# Modifying a minibinder against a CYTH domain-containing protein

The target is a CYTH domain-containing protein from a Gemmatimonadota bacterium.

Target sequence: MGWEIERRFLVRVPEKRWPRAEEGHHLKQGYVRHGDPSVRIRTGEPRGPVLTCKSGSGVRRSEVEVVVTEEVAAALFEAAGDHVLEKVRFPIGAWTVDRFLGDLDGLALLEIELDAEDEPLPEPPAGVAVLREVTDDKRFVSGRLAALEPGERRKLVKKAYKEVDE

Starting binder: ENYDEKFSVAYMEKKGLHTYEERVAYLNNQKKEARELVASLEVSPKLLAKLYPDVRKQVKLINKQLKKLDKEKKQ

This is the structural model for those sequences.
């Protein structure tokens, strides 16, 4: 009953077309559990740190959230260890564009939350080149991205864009 | 974005929850899942003890919305 309906796309955004970083939300996410369900701690949202449990994959996912204190968040990041990722999220109309940071630098994903699975999509944001839908591509599930070693993250990013260019 | 947003009538309508019974079931399930999530975490007892007050705060917010639904049904 508490599920999210979401579609996700691999995109390319020219450097000049990115909004300024302060116009977005700098998100840090640590994964305490990677499987299904996944359990993560995220900071950078206005409401404060959020502990999230997500179940399912693809278009429809179940989600439970608990807003926690900064002290609890710090302890949860300690438990996550190296299984952490960072991104800047830019809300643009009905869309969000995520610019990944660190070892995932160069990766950009476009996401939209929908009311129904077969809902027609609005036009993508100007300046965002949509390359491929990756809703069902488990490589781009954030928990799996966070579980990769730094070199593996960089290789994944290179491979993802090479696949589109070929 | 706002934690109250996911317990609002507007959000429940967006998710296809239109009846009193559906909304009450959703909200009760949200309480149950929050408690189960925290109870099932494999983290230190010290961390769990600090996390339970956060769960209680969320339960209070959900109960406030349940009371609003009950009041509107009586009208």
């Amino acid at each position: 009953m508490g599920w999210e309906i979401e579609r996700r796309f691999l995109v390319r955004v020219p450097e000049k077309r990115w909004p300024r970083a302060e116009e977005g939300h700098h998100l840090k996410q640590g994964y305490v559990r990677h499987g299904d369900p996944s359990v993560r701690i995220r900071t950078g949202e206005p409401r404060g740190p959020v502990l999230t449990c997500k179940s399912g994959s693809g278009v429809r996912r179940s989600e439970v959230e608990v807003v926690v204190t900064e002290e609890v968040a710090a302890a949860l990041f300690e438990a996550a260890g190296d299984h952490v990722l960072e991104k800047v999220r830019f809300p643009i109309g009905a869309w969000t564009v995520d610019r990944f940071l660190g070892d995932l630098d160069g990766l950009a994903l476009l996401e939209i939350e929908l009311d129904a699975e077969d809902e027609p999509l609005p036009e993508p944001p100007a300046g965002v080149a949509v390359l491929r839908e990756v809703t069902d591509d488990k490589r781009f599930v954030s928990g799996r991205l966070a579980a990769l070693e730094p070199g593996e993250r960089r290789k994944l990013v290179k491979k993802a864009y090479k696949e589109v260019d070929e | 974005e706002n934690y109250d947003e996911k317990f609002s009538v507007a959000y429940m309508e967006k998710k296809g929850l239109h009846t009193y019974e559906e909304r009450v079931a959703y909200l009760n399930n949200q309480k149950k899942e929050a408690r189960e999530l925290v109870a099932s975490l494999e983290v230190s007892p010290k961390l769990l003890a600090k996390l339970y007050p956060d769960v209680r705060k969320q339960v209070k917010l959900i109960n406030k919305q349940l009371k609003k639904l009950d009041k509107e049904k009586k009208q």

All complexes described here are models, and the binding outcomes are predicted from them rather than measured.

## 1. K14R/L47F

Relative to the starting binder, our reference, K14R/L47F is expected to weaken the complex. Binder Lys14 packs against target Asp115, which arginine only grazes. In helix 3, Phe47 covers the same hydrophobic target patch as leucine: Val72, Ala75 and Leu76. The ring gains no new partner, although either mutation could be responsible.

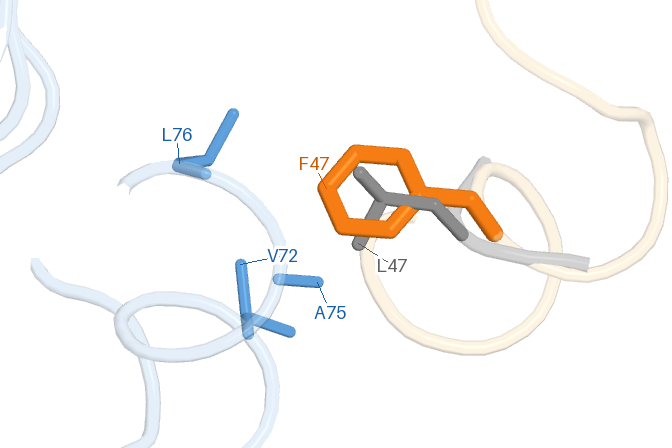
L47F beside target Val72, Ala75 and Leu76, with the old side chain gray, the new one orange and target residues blue. The close-ups each come from a single predicted structure, whose polar contacts are dashed; the discussion ignores those that don't recur across predictions.

## 2. E1Q/L47D

The predicted effect of E1Q/L47D on binding is negative. Binder position 1 has no lasting target contact in either form. Asp47 keeps target Ala75 but loses Val72 and Leu76, suggesting that a short, charged side chain suits this nonpolar surface poorly.

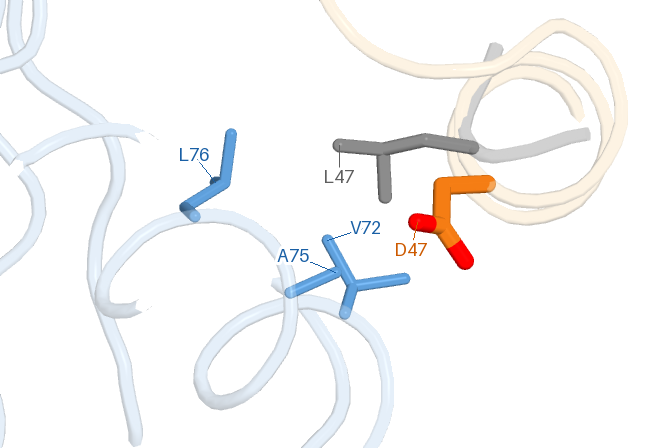
L47D with target Val72, Ala75 and Leu76.

## 3. K6R/D54A

The K6R/D54A variant looks comparable to the reference in modeled binding. Binder Lys6 forms salt bridges with target Glu63 and Glu65. Arginine keeps the latter and adds a backbone hydrogen bond there, but approaches the like-charged target Arg47. Binder Ala54 still packs on target Val68, without aspartate's hydrogen bond to the Thr69 backbone. That bond may be dispensable, or its loss offset.

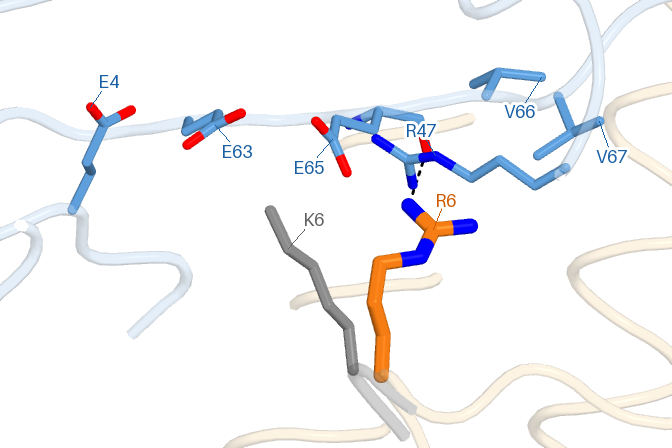
K6R near target Arg47, Glu63 and Glu65.

## 4. L41M/L51V

L41M/L51V is predicted to make little difference to binding. Binder Met41 packs against target Leu51, which the original leucine only brushes. The smaller binder Val51 also touches that residue but gives up target Val68. Elsewhere, binder Glu42 gains a salt bridge to target Arg33 while binder Lys50 loses one to Glu71, so the changes may cancel.

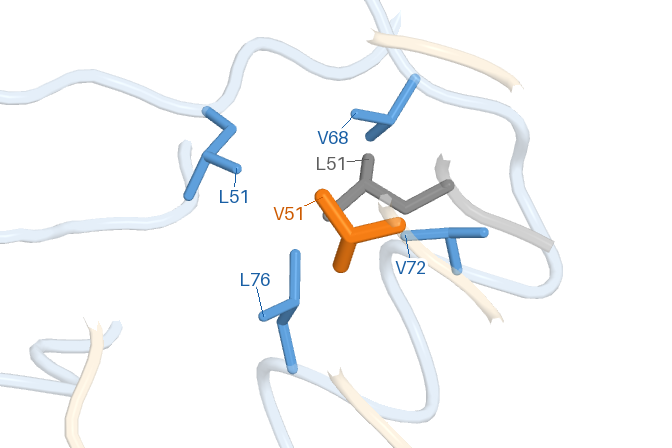
L51V among target Leu51, Val68, Val72 and Leu76.

## 5. L41V/L51F

If L41V/L51F is introduced, predicted binding is severely impaired. Binder Val41 merely skims target Val39. Phe51 retains target Leu51 but loses Val68, and binder Leu47 leaves target Val72. The preceding variant tolerates those losses, so they do not explain this result. A poorly fitting ring or the shortened side chain at 41 may matter.

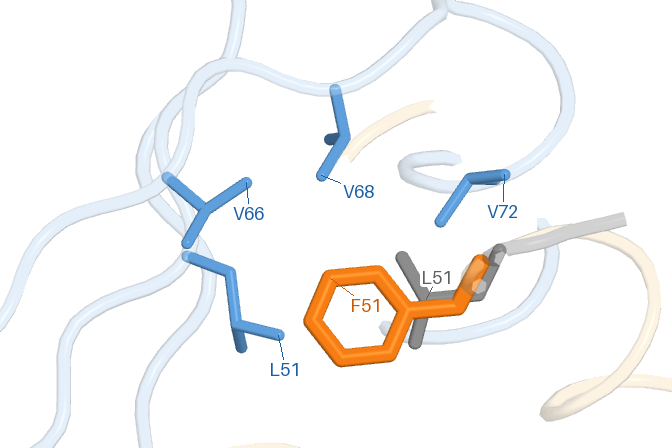
L51F among target Leu51, Val66, Val68 and Val72.

## 6. E5A/Q30K

E5A/Q30K probably makes no real difference to predicted affinity. Binder position 5 stays clear of the target, and Lys30, like glutamine, only grazes target Glu63. The added positive charge finds no steady salt bridge.

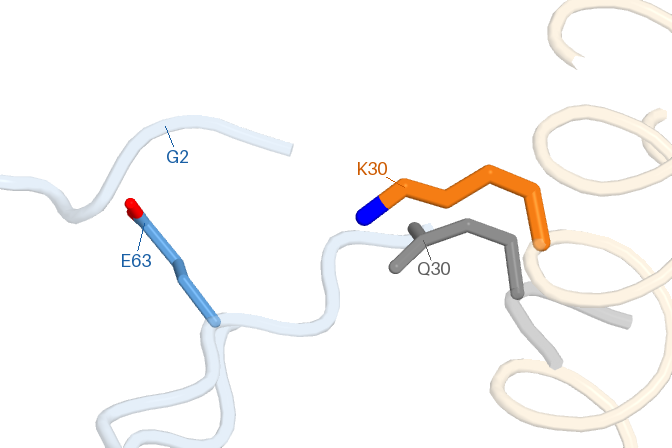
Q30K with target Gly2 and Glu63.

## 7. Y11E/K15R

Y11E/K15R is expected to loosen the complex. Binder position 11 has no steady target contact before or after. Its helix 1 neighbor Lys15 hydrogen-bonds to the backbone of target Trp3 and forms salt bridges with Glu4 and Glu113, all lost with arginine. The site seems to need lysine's geometry as well as its charge.

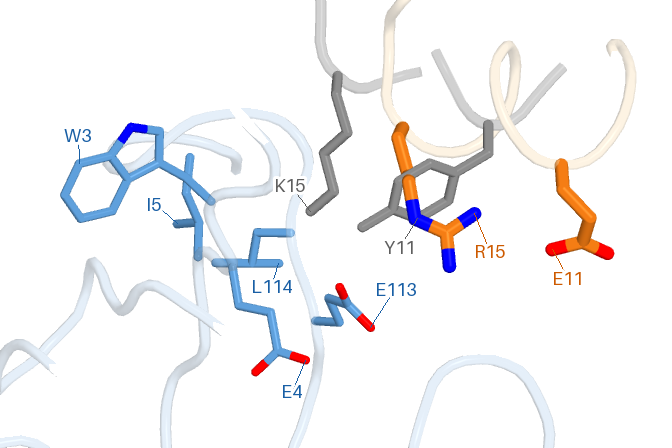
K15R and Y11E with target Trp3, Glu4 and Glu113.

## 8. Y26L/E33I

The computed effect of Y26L/E33I on binding is strongly negative. In the reference, helix 2 rests Tyr26 on target Met1 and Glu33 on target Val64. The variant cannot be placed reliably, so its contacts are unknown and neither mutation can be singled out.

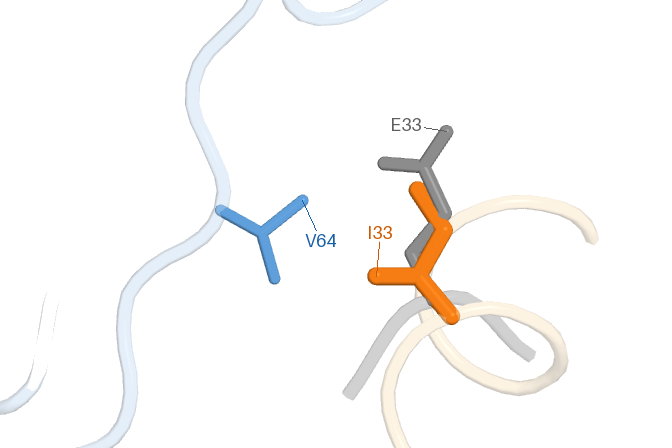
E33I near target Val64, with the variant overlaid on the reference pose.

## 9. D4Y/L61Y

The D4Y/L61Y variant looks like an improvement in predicted binding and becomes the reference. Binder Asp4 has no steady contact, whereas Tyr4 packs on target Val67, taking over from binder Tyr3. Binder Gln58 gains a hydrogen bond to the Val67 backbone but stops packing on Val66. Position 61 remains off the interface. An aromatic ring plausibly suits the valine, but the mutations share the credit.

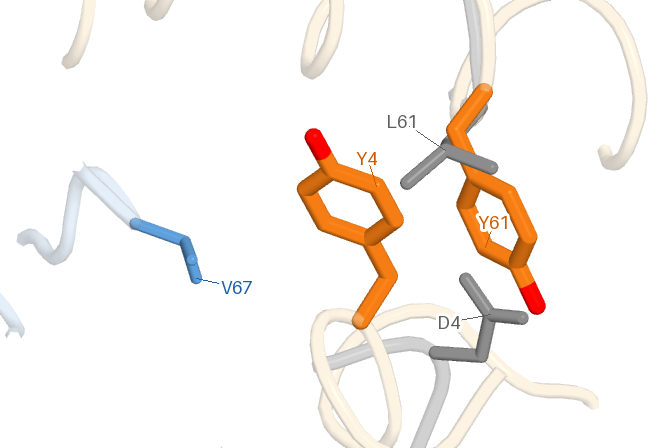
D4Y and L61Y with target Val67.

## 10. A34I/V55I

A34I/V55I is predicted to reduce binding sharply. Both binder positions go from glancing contact to packing, Ile34 on target Val64 and Ile55 on Val66. However, the Tyr4 and Gln58 contacts with target Val67 disappear. The extra bulk may shift the binder along this strand.

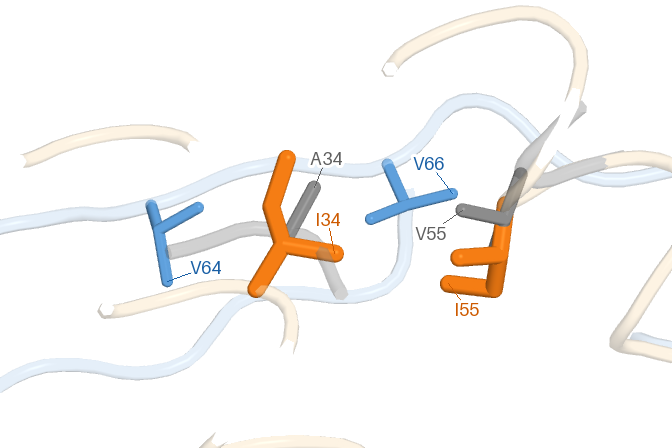
A34I and V55I beside target Val64 and Val66.

## 11. Q30P/D54Q

With Q30P/D54Q, the prediction is a major impairment of binding. No dependable arrangement of the complex emerges. Binder Gln30 only skims the target, but proline could disrupt helix 2. Glutamine may also be too long to replace Asp54 against target Val68 and Thr69.

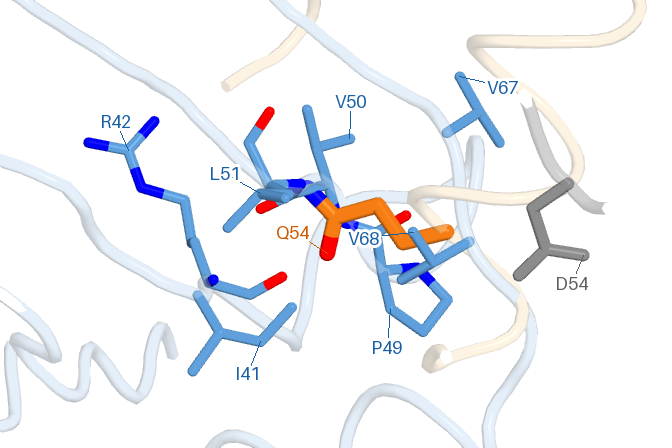
D54Q near target Val67 and Val68, with the variant overlaid on the reference pose.

## 12. Y4N/P53E

Y4N/P53E probably leaves modeled affinity much as it is. Binder Asn4 still packs on target Val67 and adds a hydrogen bond to target Arg47, so a ring appears optional here. Binder position 53 has no steady target contact in either form. Neither mutation is kept.

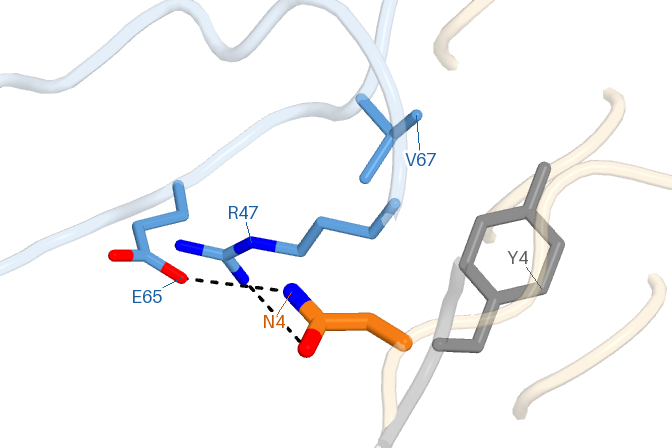
Y4N with target Arg47, Glu65 and Val67.

## 13. Y26M/D54K

Y26M/D54K is expected to weaken the complex greatly. Binder Met26 loses tyrosine's already light contact with target Met1. Lys54 only brushes target Val66 through Thr69, forfeiting aspartate's packing and hydrogen bond. A long, positive side chain seems ill suited to this spot.

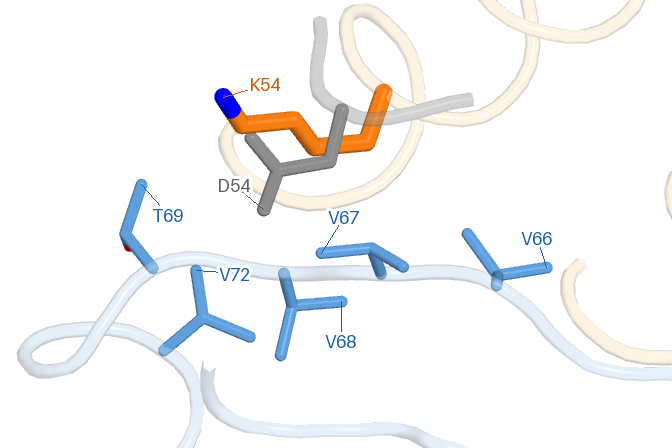
D54K beside target Val66 through Thr69 and Val72.

## 14. Y26R/D54Y

The predicted effect of Y26R/D54Y on binding is markedly negative. Binder Arg26 grazes target Gly2 and Glu4 instead of Met1. Tyr54 packs on target Val66, Val68 and Val72 and hydrogen-bonds to Thr69, yet binder Tyr4 leaves target Val67. Richer local contact may come at the expense of overall fit.

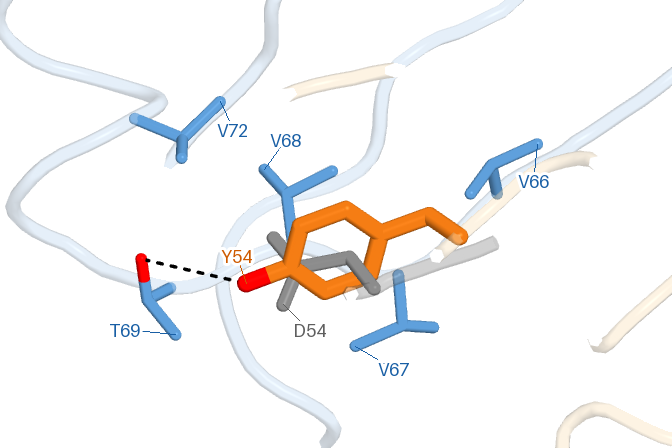
D54Y among target Val66, Val68, Thr69 and Val72.

## 15. L47E/D54T

The L47E/D54T variant looks like a large step backward in computed binding. Binder Glu47 keeps target Ala75 but loses Leu76, echoing Asp47. Thr54 packs on target Val68 without the Thr69 hydrogen bond. Because the Ala54 variant tolerates losing that bond, the charge at 47 or threonine's branching is a likelier cause.

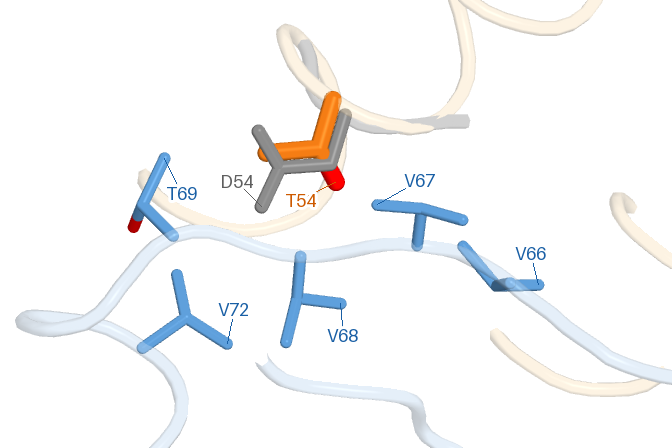
D54T beside target Val68 and Thr69.

## 16. N29S/P53E

N29S/P53E is predicted to enhance binding, and this variant becomes the reference. Binder Asn29 skims target Met1 and Gly2, serine only Met1, and Glu53 has no steady contact. Along helix 3, Leu51 trades target Leu51 for Leu76, and Val55 settles on target Val66. The benefit appears indirect. Removing proline may relax the helix, although P53E brings no net gain alongside Y4N.

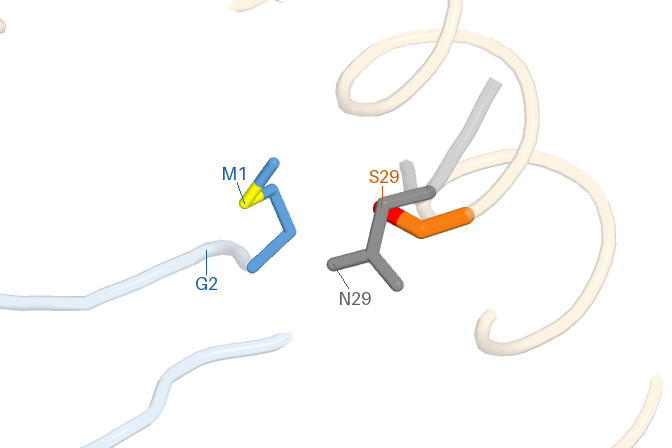
N29S with target Met1 and Gly2.

## 17. L47K/D54M

If L47K/D54M is introduced, binding is expected to suffer badly. The variant yields no trustworthy complex. It replaces the binder leucine that packs on target Val72 and Ala75 with a charged residue, and lengthens position 54, which faces target Val68. Both changes resemble those in earlier unfavorable variants.

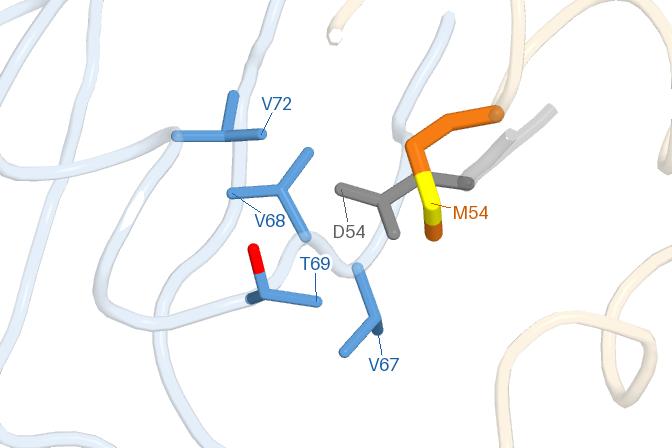
D54M near target Val68 and Thr69, with the variant overlaid on the reference pose.

## 18. K6R/Y61L

K6R/Y61L probably brings a loss in predicted affinity. Binder Arg6 preserves lysine's salt bridges to target Glu63 and Glu65, and position 61 stays off the interface. Binder Tyr4 and Leu51 lose target Val67 and Leu76, respectively. The mutated residues' own contacts do not explain the decline, though Tyr61 may help indirectly. The reference stands.

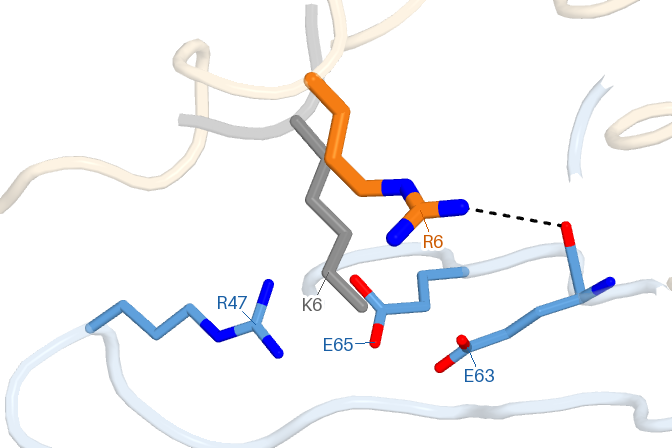
K6R with target Arg47, Glu63 and Glu65.

## The resulting design

The best design is variant 16, carrying D4Y/N29S/P53E/L61Y. It is predicted to bind far better than the starting binder, with a confidently modeled interface.

Final sequence: ENYYEKFSVAYMEKKGLHTYEERVAYLNSQKKEARELVASLEVSPKLLAKLYEDVRKQVKYINKQLKKLDKEKKQ

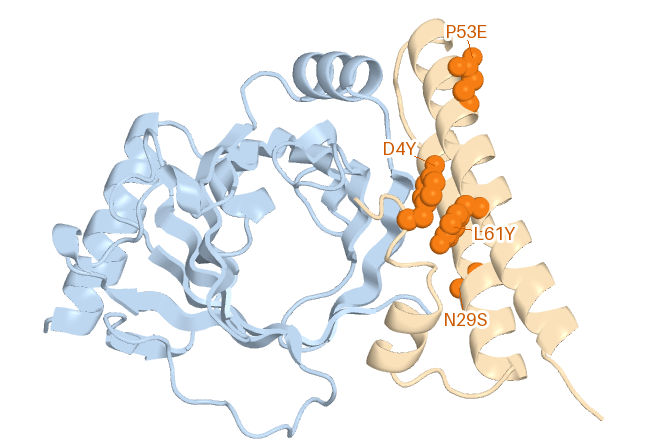
The final complex, with the target pale blue, the binder pale orange and side chains that differ from the start as orange spheres.

## What the target favors

The predictions favor moderately sized hydrophobic side chains at the center of the interface. Binder Leu37 meets target Val39, Leu51 and Cys53, while binder Leu47 and Leu51 cover target Val72, Ala75 and Leu76. Along the target strand from Val64 to Val68, binder Glu33, Val55, Tyr4 and Asp54 supply packing. Asparagine also appears to serve at position 4.

The favored polar contacts come from binder Lys6 to target Glu63 and Glu65, Lys15 to Trp3 and Glu113, and Lys50 to Glu71. Binder Asp54 and Gln58 hydrogen-bond to the target backbone. Position 54 seems to need a small side chain, aspartate or alanine, and Tyr26 is best left against target Met1 and Gly2.

Because mutations come in pairs, individual effects remain inferences. With that caution, the predictions argue against charge at binder position 47, phenylalanine at 47 or 51, arginine at 15, proline at 30, enlarging 34 and 55 together, and long, bulky or branched replacements at 54.